# An antibody Fv against bovine sperm acrosome membrane-associated protein 4

An exposed phenylalanine, flanked by a methionine and a loop glutamate, marked the site studied on sperm acrosome membrane-associated protein 4 from Bos taurus. Structures and binding outcomes alike were computed, and none was measured.

Target sequence: VKDCVFCELTDSTSCPGTSMRCGDDEDCFTGHGVAPGVGPIINKGCVHATSCGHEEPINYMGVTYSLTTNCCTGHMCN

Starting Fv: VH: QVQLVQSGAEVKKPGASVKVSCKASGYTFTPYYINWVRQATGQGLEWMGWISPFRGFTGYAQKFQGRVTMTRNTSISTAYMELSSLRSEDTAVYYCARARSVLHPGTFAYWGQGTTVTVSS VL: QSVLTQPPSVSAAPGQKVTISCSGSSSNIGGNYVSWYQQLPGTAPKLLIYDNNRRPSGIPDRFSGSKSGTSATLGITGLQTGDEADYYCGTEDNTGTAAAVFGGGTKLTVL

Folding the sequences together gives this model.
Amino acid sequence: VKDCVFCELTDSTSCPGTSMRCGDDEDCFTGHGVAPGVGPIINKGCVHATSCGHEEPINYMGVTYSLTTNCCTGHMCN
Amino acid sequence: QVQLVQSGAEVKKPGASVKVSCKASGYTFTPYYINWVRQATGQGLEWMGWISPFRGFTGYAQKFQGRVTMTRNTSISTAYMELSSLRSEDTAVYYCARARSVLHPGTFAYWGQGTTVTVSS
Amino acid sequence: QSVLTQPPSVSAAPGQKVTISCSGSSSNIGGNYVSWYQQLPGTAPKLLIYDNNRRPSGIPDRFSGSKSGTSATLGITGLQTGDEADYYCGTEDNTGTAAAVFGGGTKLTVL
């Protein structure tokens, strides 16, 4: 069990957040999303370790972004 | 163990409102969207809307815009759905459902037991 | 009318295979992950498939999912009488009229 920074998906340049408790098989992540013609999005939280490093579609305000999750293993490391 | 426990069955007259609660336990409440889905007898699932407990942001299906209000109380890990101006076609089982992950709020991994709302004229 | 189109019913004998289709558009299935839900009679829905083709823990591998273009398919092999249920596809929707949408559901009968 570890804590990670959680911040809700945003198109702002910063993602200030709070803590959330993660499961034993989860890691902290920072997500970076891009889509043609719009600025990037960012989020943070916990994901199952098998999701780390993967590119996933995610919808934000009607636009589908390609979100890449970058994981780390330390307490509050993201 | 993730658990969503909903309030009990309701019987309402047309024109009234109903407010269904969904108490969450077994996880950190605020990061995960809570969705509301209803199902009339013998009918399919119908998404009504979602709420981000962290920010209180909501998104409602266009069909319910103006009649539905979703709220939450983070101190008791509880989400609420209120539907106003009830009609007989609002008779249904109402479910709350938690998103599977913070990444994809539209995938519903954990469901409440359902709350039957009957609108009789 | 449901946003995603499913056949209303399918049937097959125990031990056989069925597929259930789910047709949508570029604004929903075409750009988003598809999930599938099983609803046994008298119970809440249960997540069966997520991210197009992944199974949650506890879901046997005779349940499978796939997505191609704007369509998705749930496959069930080795049918058992306990599989008799309603099956719903779901996905997110990019048009802004609803953030999540479901198919109309398919009743599976095991004869």

Numbering is sequential along each chain rather than by an antibody scheme. Binder residues carry HC (heavy chain) or LC (light chain), and unprefixed residues belong to the target. Each step was built on, and compared with, the best design so far, called the working design.

## The Phe6 patch and its polar borders

Step 1 introduced HC Y32I/S52F/F54H. HC Tyr32 had rested on Met20, HC Ser52 had hydrogen-bonded to Glu8, and HC Phe54 had covered Phe6, Glu8 and Thr18. The variant ranked far worse and could not be placed reliably. Exchanging a small hydrogen-bond donor for a bulky ring beside Glu8 may have contributed, although no replacement was isolated.

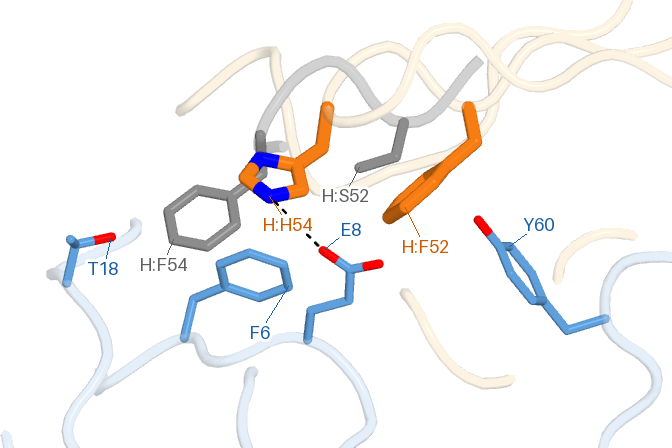
HC S52F/F54H near Phe6, Glu8, Thr18 and Tyr60, with old side chains gray, new ones orange and target residues blue. These views use one predicted model apiece and draw its polar contacts as dashes; some don't hold up in repeat predictions, and the text doesn't count them.

Step 2 combined HC V102I with LC Y33N/E92Q. HC Val102 had contacted Phe6 and Phe29, LC Tyr33 had lain against Glu56 and Pro57, and LC Glu92 had grazed Asn59. Predicted affinity was lower. The isoleucine reached Phe6, Met20 and Gly45, while neither new LC residue held a contact. A new salt bridge (HC Arg100 to Asp25) and hydrogen bond (LC Tyr50 to His48) apparently did not offset the losses.

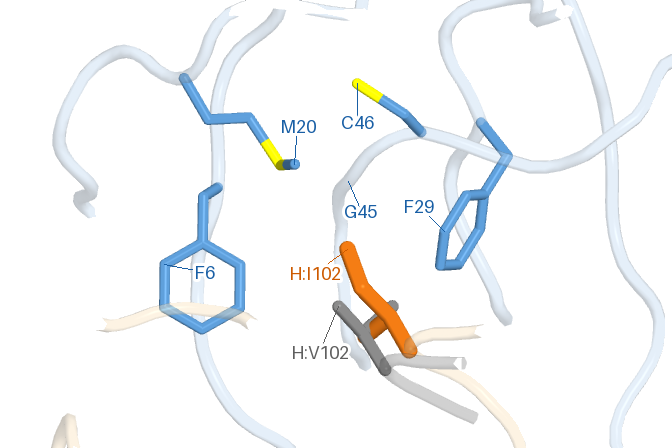
HC V102I among Phe6, Met20, Phe29 and Gly45.

In step 3, HC T28I/R55K/H104E replaced a threonine touching Met20 and the Arg21 backbone, an arginine salt-bridged to Glu8, and a histidine hydrogen-bonded to Glu56. The ranking was much worse, and no dependable binding mode emerged. Repulsion between the new glutamate and Glu56 was one plausible cause.

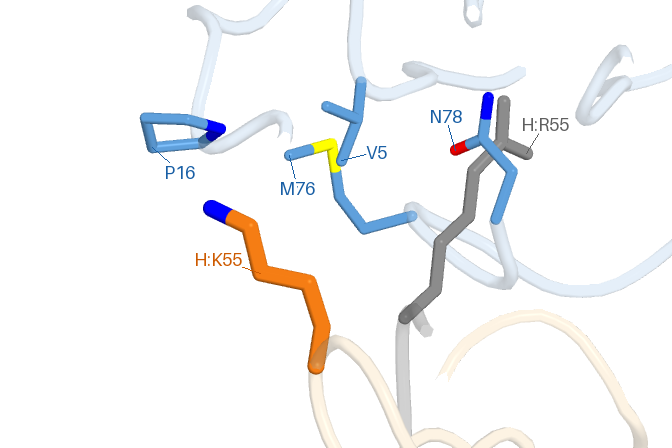
HC R55K near Val5, Pro16, Met76 and Asn78, with the earlier binder overlaid on the variant's pose.

Step 4 made HC V102I/P105R in CDR-H3, where the valine had touched Phe6 and Phe29 and the proline had no lasting partner. The pair was predicted to stabilize the complex and entered the working design. HC Ile102 kept both aromatic contacts and added Gly45, while HC Arg105 hydrogen-bonded to the Asn59 backbone. An extra methyl group could fill space above the glycine, and a long donor could reach the strand, but their contributions were not separated.

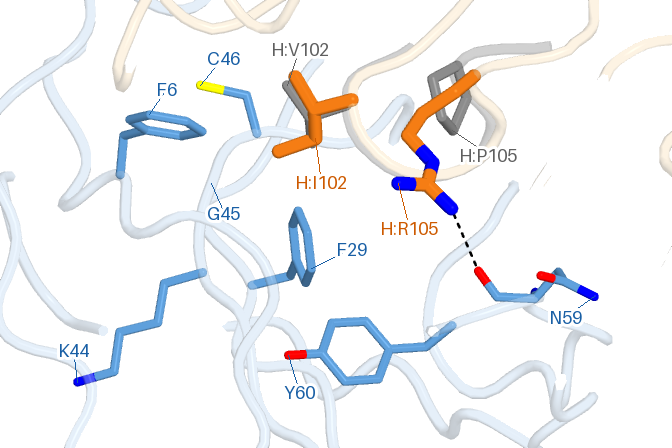
HC V102I/P105R with Phe6, Phe29, Gly45 and Asn59.

## The Glu8 loop and neighbouring strands

Step 5 joined HC P31I/F54N to LC Y33I. The proline had sat on Phe6 and Met20, the phenylalanine on Phe6, Glu8 and Thr18, and the tyrosine on Glu56 and Pro57. Predicted affinity was far lower. The model was too uncertain to assign contacts, though disturbing several packing surfaces together may have been costly.

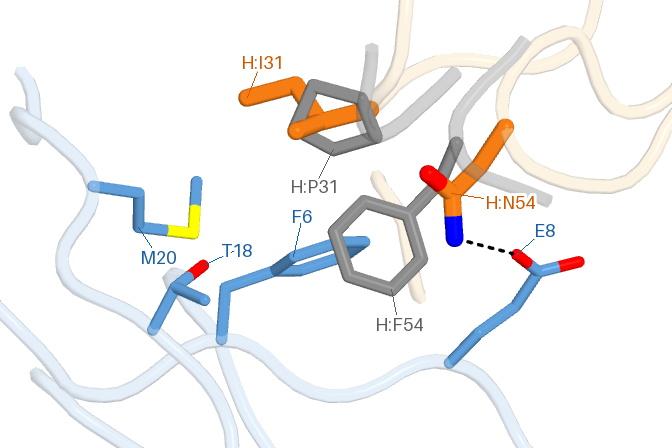
HC P31I/F54N beside Phe6, Glu8, Thr18 and Met20.

Step 6 tested HC F54R/A109F with LC N94Q. HC Phe54 had bordered Phe6, Glu8 and Thr18, HC Ala109 had no regular contact, and LC Asn94 had hydrogen-bonded to Asn59 and Thr64. This design ranked far worse, with its placement unresolved. A charged group may have suited the Phe6 surface poorly, or the added ring may have disturbed CDR-H3.

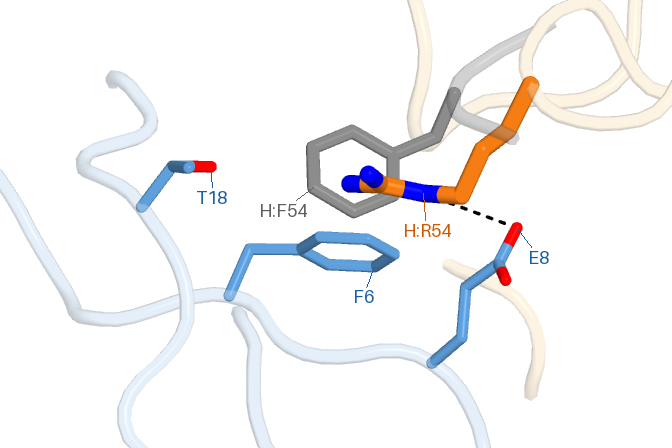
HC F54R with Phe6, Glu8 and Thr18.

In step 7, HC R55H and LC Y33S/A98L replaced the arginine paired with Glu8, the tyrosine over Glu56 and Pro57, and an alanine skimming Asn59. The set was predicted to destabilize the complex. The histidine touched Glu8 without a salt bridge, the serine scarcely reached Pro57, and the leucine leaned on Asn59. HC Arg105 now paired with Glu8, but HC Ser52 lost its bond there, and packing on Thr18 and Gly45 lapsed. Histidine, shorter and mostly neutral, probably supported this acidic loop less well.

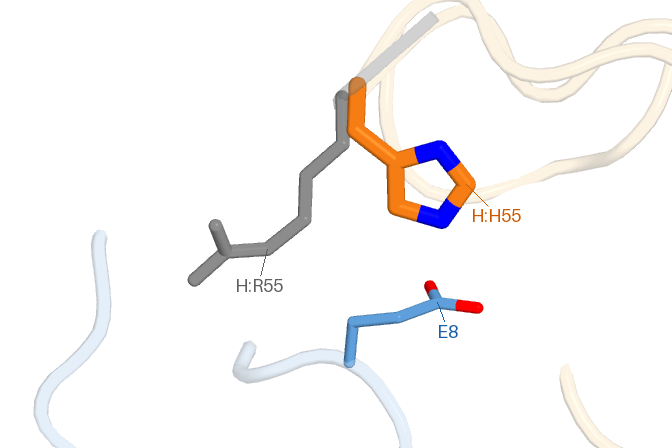
HC R55H next to Glu8.

## CDR-H1 and the Met20 surface

Step 8 applied HC P31F/Y32N and LC E92T. Both HC residues had lain against Met20, the proline also against Phe6, while the glutamate had brushed Asn59. Predicted affinity was much lower, and no trustworthy contacts could be read. A compact, rigid proline and its aromatic neighbour may have shaped the loop to this nonpolar surface.

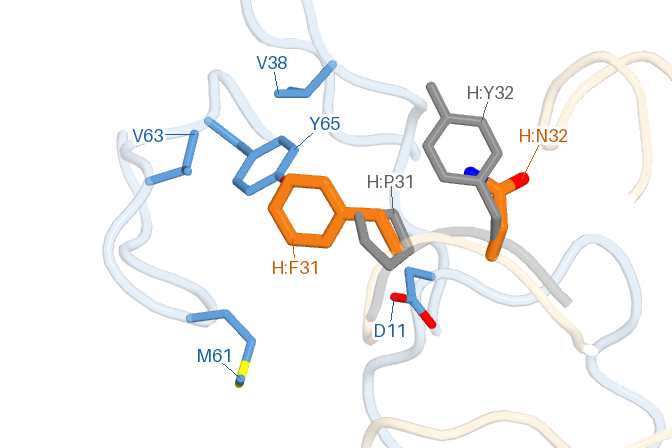
HC P31F/Y32N near Asp11, Val38, Met61 and Tyr65, with the earlier binder superimposed on the variant's pose.

Step 9 used HC P31L/H104I and LC A98Q, altering the same proline, the histidine bonded to Glu56, and the alanine at the fringe of Asn59. It ranked far worse and lacked a well-defined pose. Leucine kept the nonpolar character but not the backbone restraint of proline, and isoleucine could not form the histidine's hydrogen bond; either could have mattered.

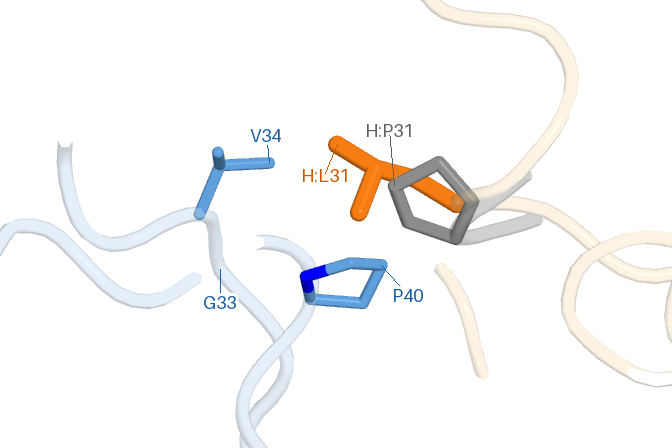
HC P31L near Gly33, Val34 and Pro40, with the earlier binder aligned to the variant's pose.

## The central patch and the Glu56–Thr64 flank

Step 10 comprised HC F54R/I102V and LC Y33K. The phenylalanine had covered Phe6, Glu8 and Thr18, the isoleucine Phe6, Phe29 and Gly45, and the tyrosine Glu56 and Pro57. Strong destabilization was predicted, and the Fv bound differently in the model. HC Arg54 paired with Glu8 and touched Met61, HC Val102 met Tyr60 and Met61, and LC Lys33 paired with Asp11. The new salt bridges seemingly could not replace the packing around Phe6.

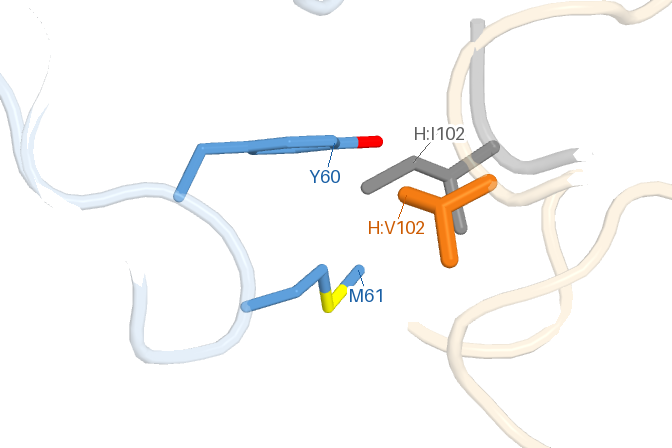
HC I102V near Tyr60 and Met61, with the earlier binder overlaid on the variant's pose.

Step 11, LC Y33N/E92Q/N94Q, changed the tyrosine on Glu56 and Pro57, the glutamate near Asn59, and the asparagine bonded to Asn59 and Thr64. The ranking was essentially unchanged, and the working design was retained. Of the new residues, only LC Gln94 engaged the target, packing and hydrogen-bonding at Thr64. The HC gained contacts with Met20, Thr69 and the Leu9 backbone but lost those with Thr18 and Phe29. LC Tyr33 thus appeared dispensable in this setting.

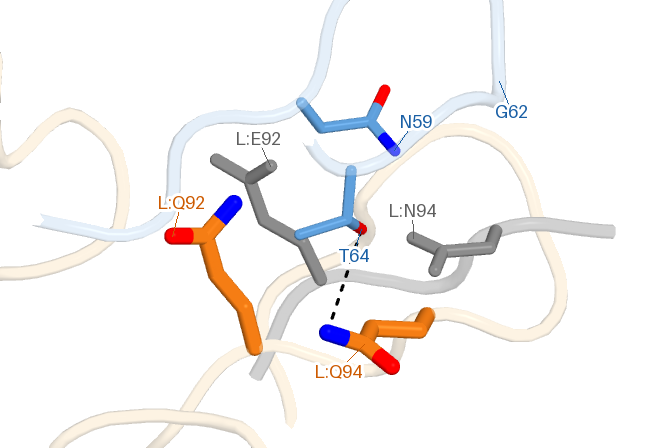
LC E92Q/N94Q with Asn59, Gly62 and Thr64.

In step 12, HC F54R/I102F altered two residues on Phe6, the first also touching Glu8 and Thr18, the second Phe29 and Gly45. Predicted affinity fell sharply, and the binding geometry was uncertain. The new ring may have been too large, but HC F54R was also suspect, having now accompanied three large losses.

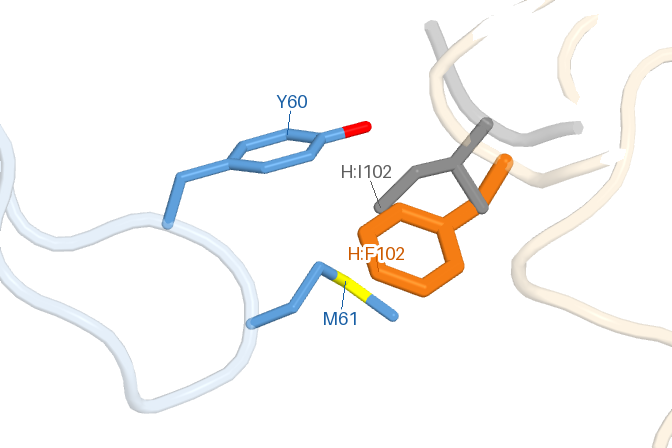
HC I102F near Tyr60 and Met61, with the earlier binder superimposed on the variant's pose.

Step 13 brought together HC Y32V and LC G31S/E92Y. The tyrosine had rested on Met20, while the glycine had lightly touched Pro57 and Thr64, and the glutamate Asn59. The result ranked far worse, without a credible docked arrangement. As in steps 1 and 8, the ring of HC Tyr32 was gone, suggesting that smaller side chains covered Met20 poorly.

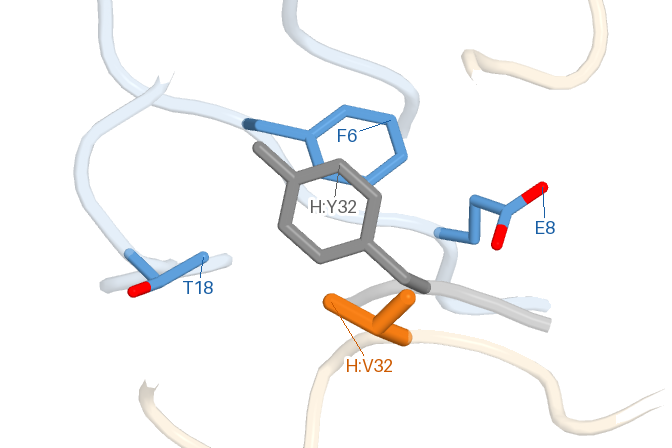
HC Y32V near Phe6, Glu8 and Thr18, with the earlier binder aligned to the variant's pose.

## CDR-H2 and the light-chain rim

Step 14 paired HC F54N with LC R54N/D93L. The phenylalanine had spanned Phe6, Glu8 and Thr18, whereas LC Arg54 and LC Asp93 had only grazed His54 and Asn59, respectively. Predicted affinity was slightly higher, and this became the working design. HC Asn54 stayed on Phe6 and hydrogen-bonded to Glu8, HC Arg55 gained bonds to the Glu8 and Leu9 backbone, and HC Leu103 gained Val47.

Neither new LC residue held a contact, LC Tyr33 lost Pro57, and LC Asn94 lost its bond to Asn59. However, a close approach of like charges between LC Asp51 and Glu56 also disappeared. This relief and the added hydrogen bonds may have narrowly outweighed the losses.

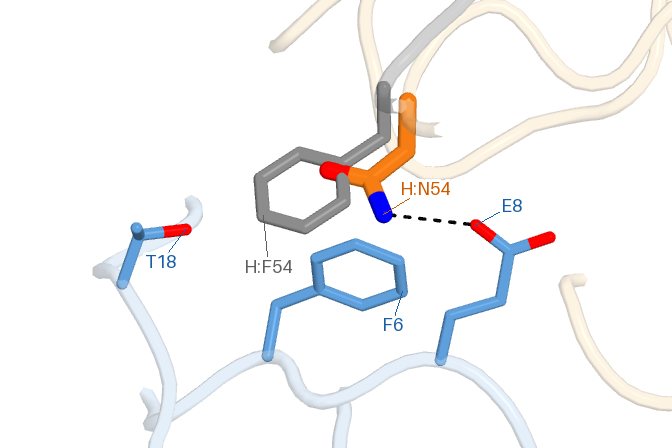
HC F54N beside Phe6, Glu8 and Thr18.

Step 15 introduced HC R55H/H104F and LC G96D. The arginine had held the Glu8 side chain and the Glu8–Leu9 backbone, the histidine had bonded to Glu56, and the glycine had skimmed Asn59 and Gly62. The replacements were predicted to destabilize the complex greatly, leaving no reliable pose. Weakened pairing with both target glutamates was a likely reason.

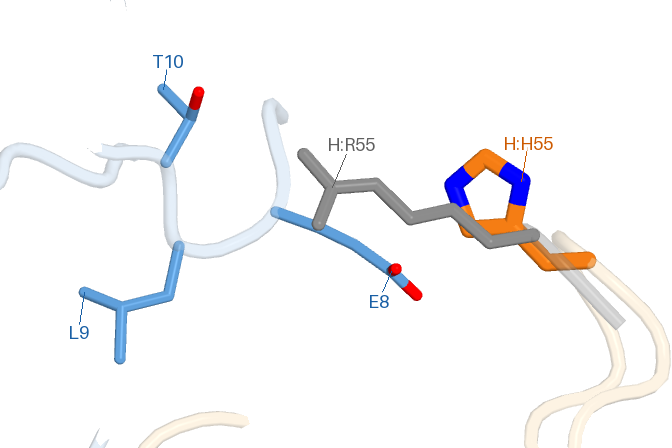
HC R55H with Glu8, Leu9 and Thr10.

Step 16 made HC N54F/F57L and LC T97D. The asparagine had touched Phe6 and bonded to Glu8, HC Phe57 had no persistent partner, and the threonine had brushed Asn59. The variant ranked better and was kept. Restored HC Phe54 again covered Phe6, Glu8 and Thr18, while HC Arg55 lost its bond to the Glu8 backbone. HC Leu57 remained unengaged, and LC Asp97 only grazed Asn59, Tyr60 and Met61. These contacts did not clearly explain the gain.

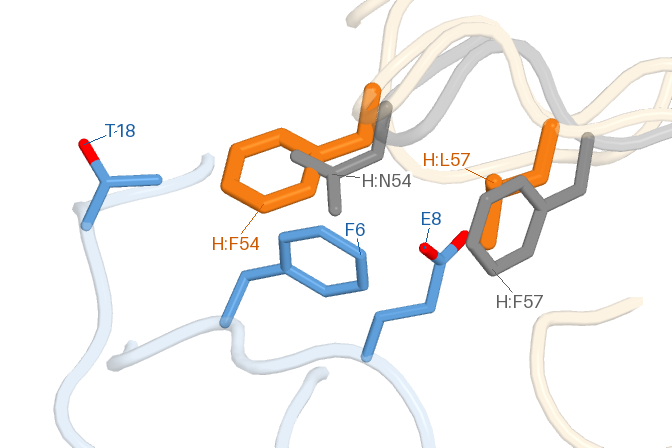
HC N54F/F57L with Phe6, Glu8 and Thr18.

## The whole interface

The design from step 16 was the best overall, carrying HC F57L/V102I/P105R and LC R54N/D93L/T97D. It ranked far better than the starting Fv, and its interface was predicted with moderate confidence.

Final Fv: VH: QVQLVQSGAEVKKPGASVKVSCKASGYTFTPYYINWVRQATGQGLEWMGWISPFRGLTGYAQKFQGRVTMTRNTSISTAYMELSSLRSEDTAVYYCARARSILHRGTFAYWGQGTTVTVSS VL: QSVLTQPPSVSAAPGQKVTISCSGSSSNIGGNYVSWYQQLPGTAPKLLIYDNNNRPSGIPDRFSGSKSGTSATLGITGLQTGDEADYYCGTELNTGDAAAVFGGGTKLTVL

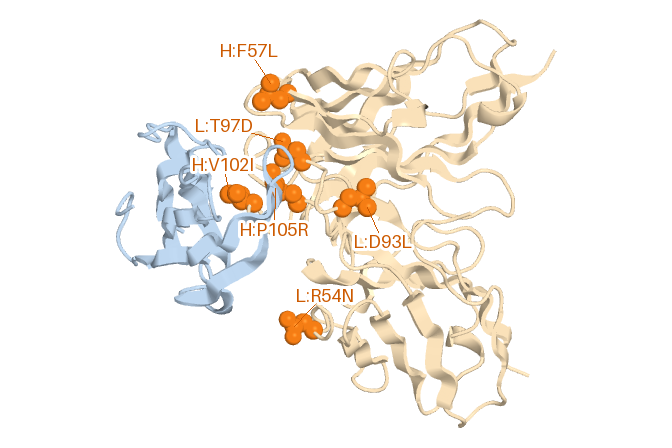
The final complex, with the target pale blue, the binder pale orange and side chains that differ from the start as orange spheres.

Because replacements always came in groups, preferences at single positions remained inferences. The predictions favored close nonpolar coverage of Phe6 and Met20, supplied by HC Thr28, rigid HC Pro31, aromatic HC Tyr32 and branched HC Ile102, with HC Leu103 extending onto Phe29, Val47 and Thr69. HC position 54 accommodated either phenylalanine for packing or asparagine for hydrogen bonding.

Around this patch, the models favored hydrogen-bond donors: small HC Ser52 and cationic HC Arg55 at Glu8, HC His104 at Glu56, and long HC Arg105 along Ile58 to the Asn59 backbone. The LC appeared more tolerant, ending with LC Tyr33 on Glu56 and Pro57, and LC Asn32 and LC Glu92 bonded to Asn59. The predictions disfavored every combination that replaced HC Pro31, HC Tyr32, HC Arg55 or HC His104, put arginine at HC position 54, or put a bulky ring at HC position 52 or 102.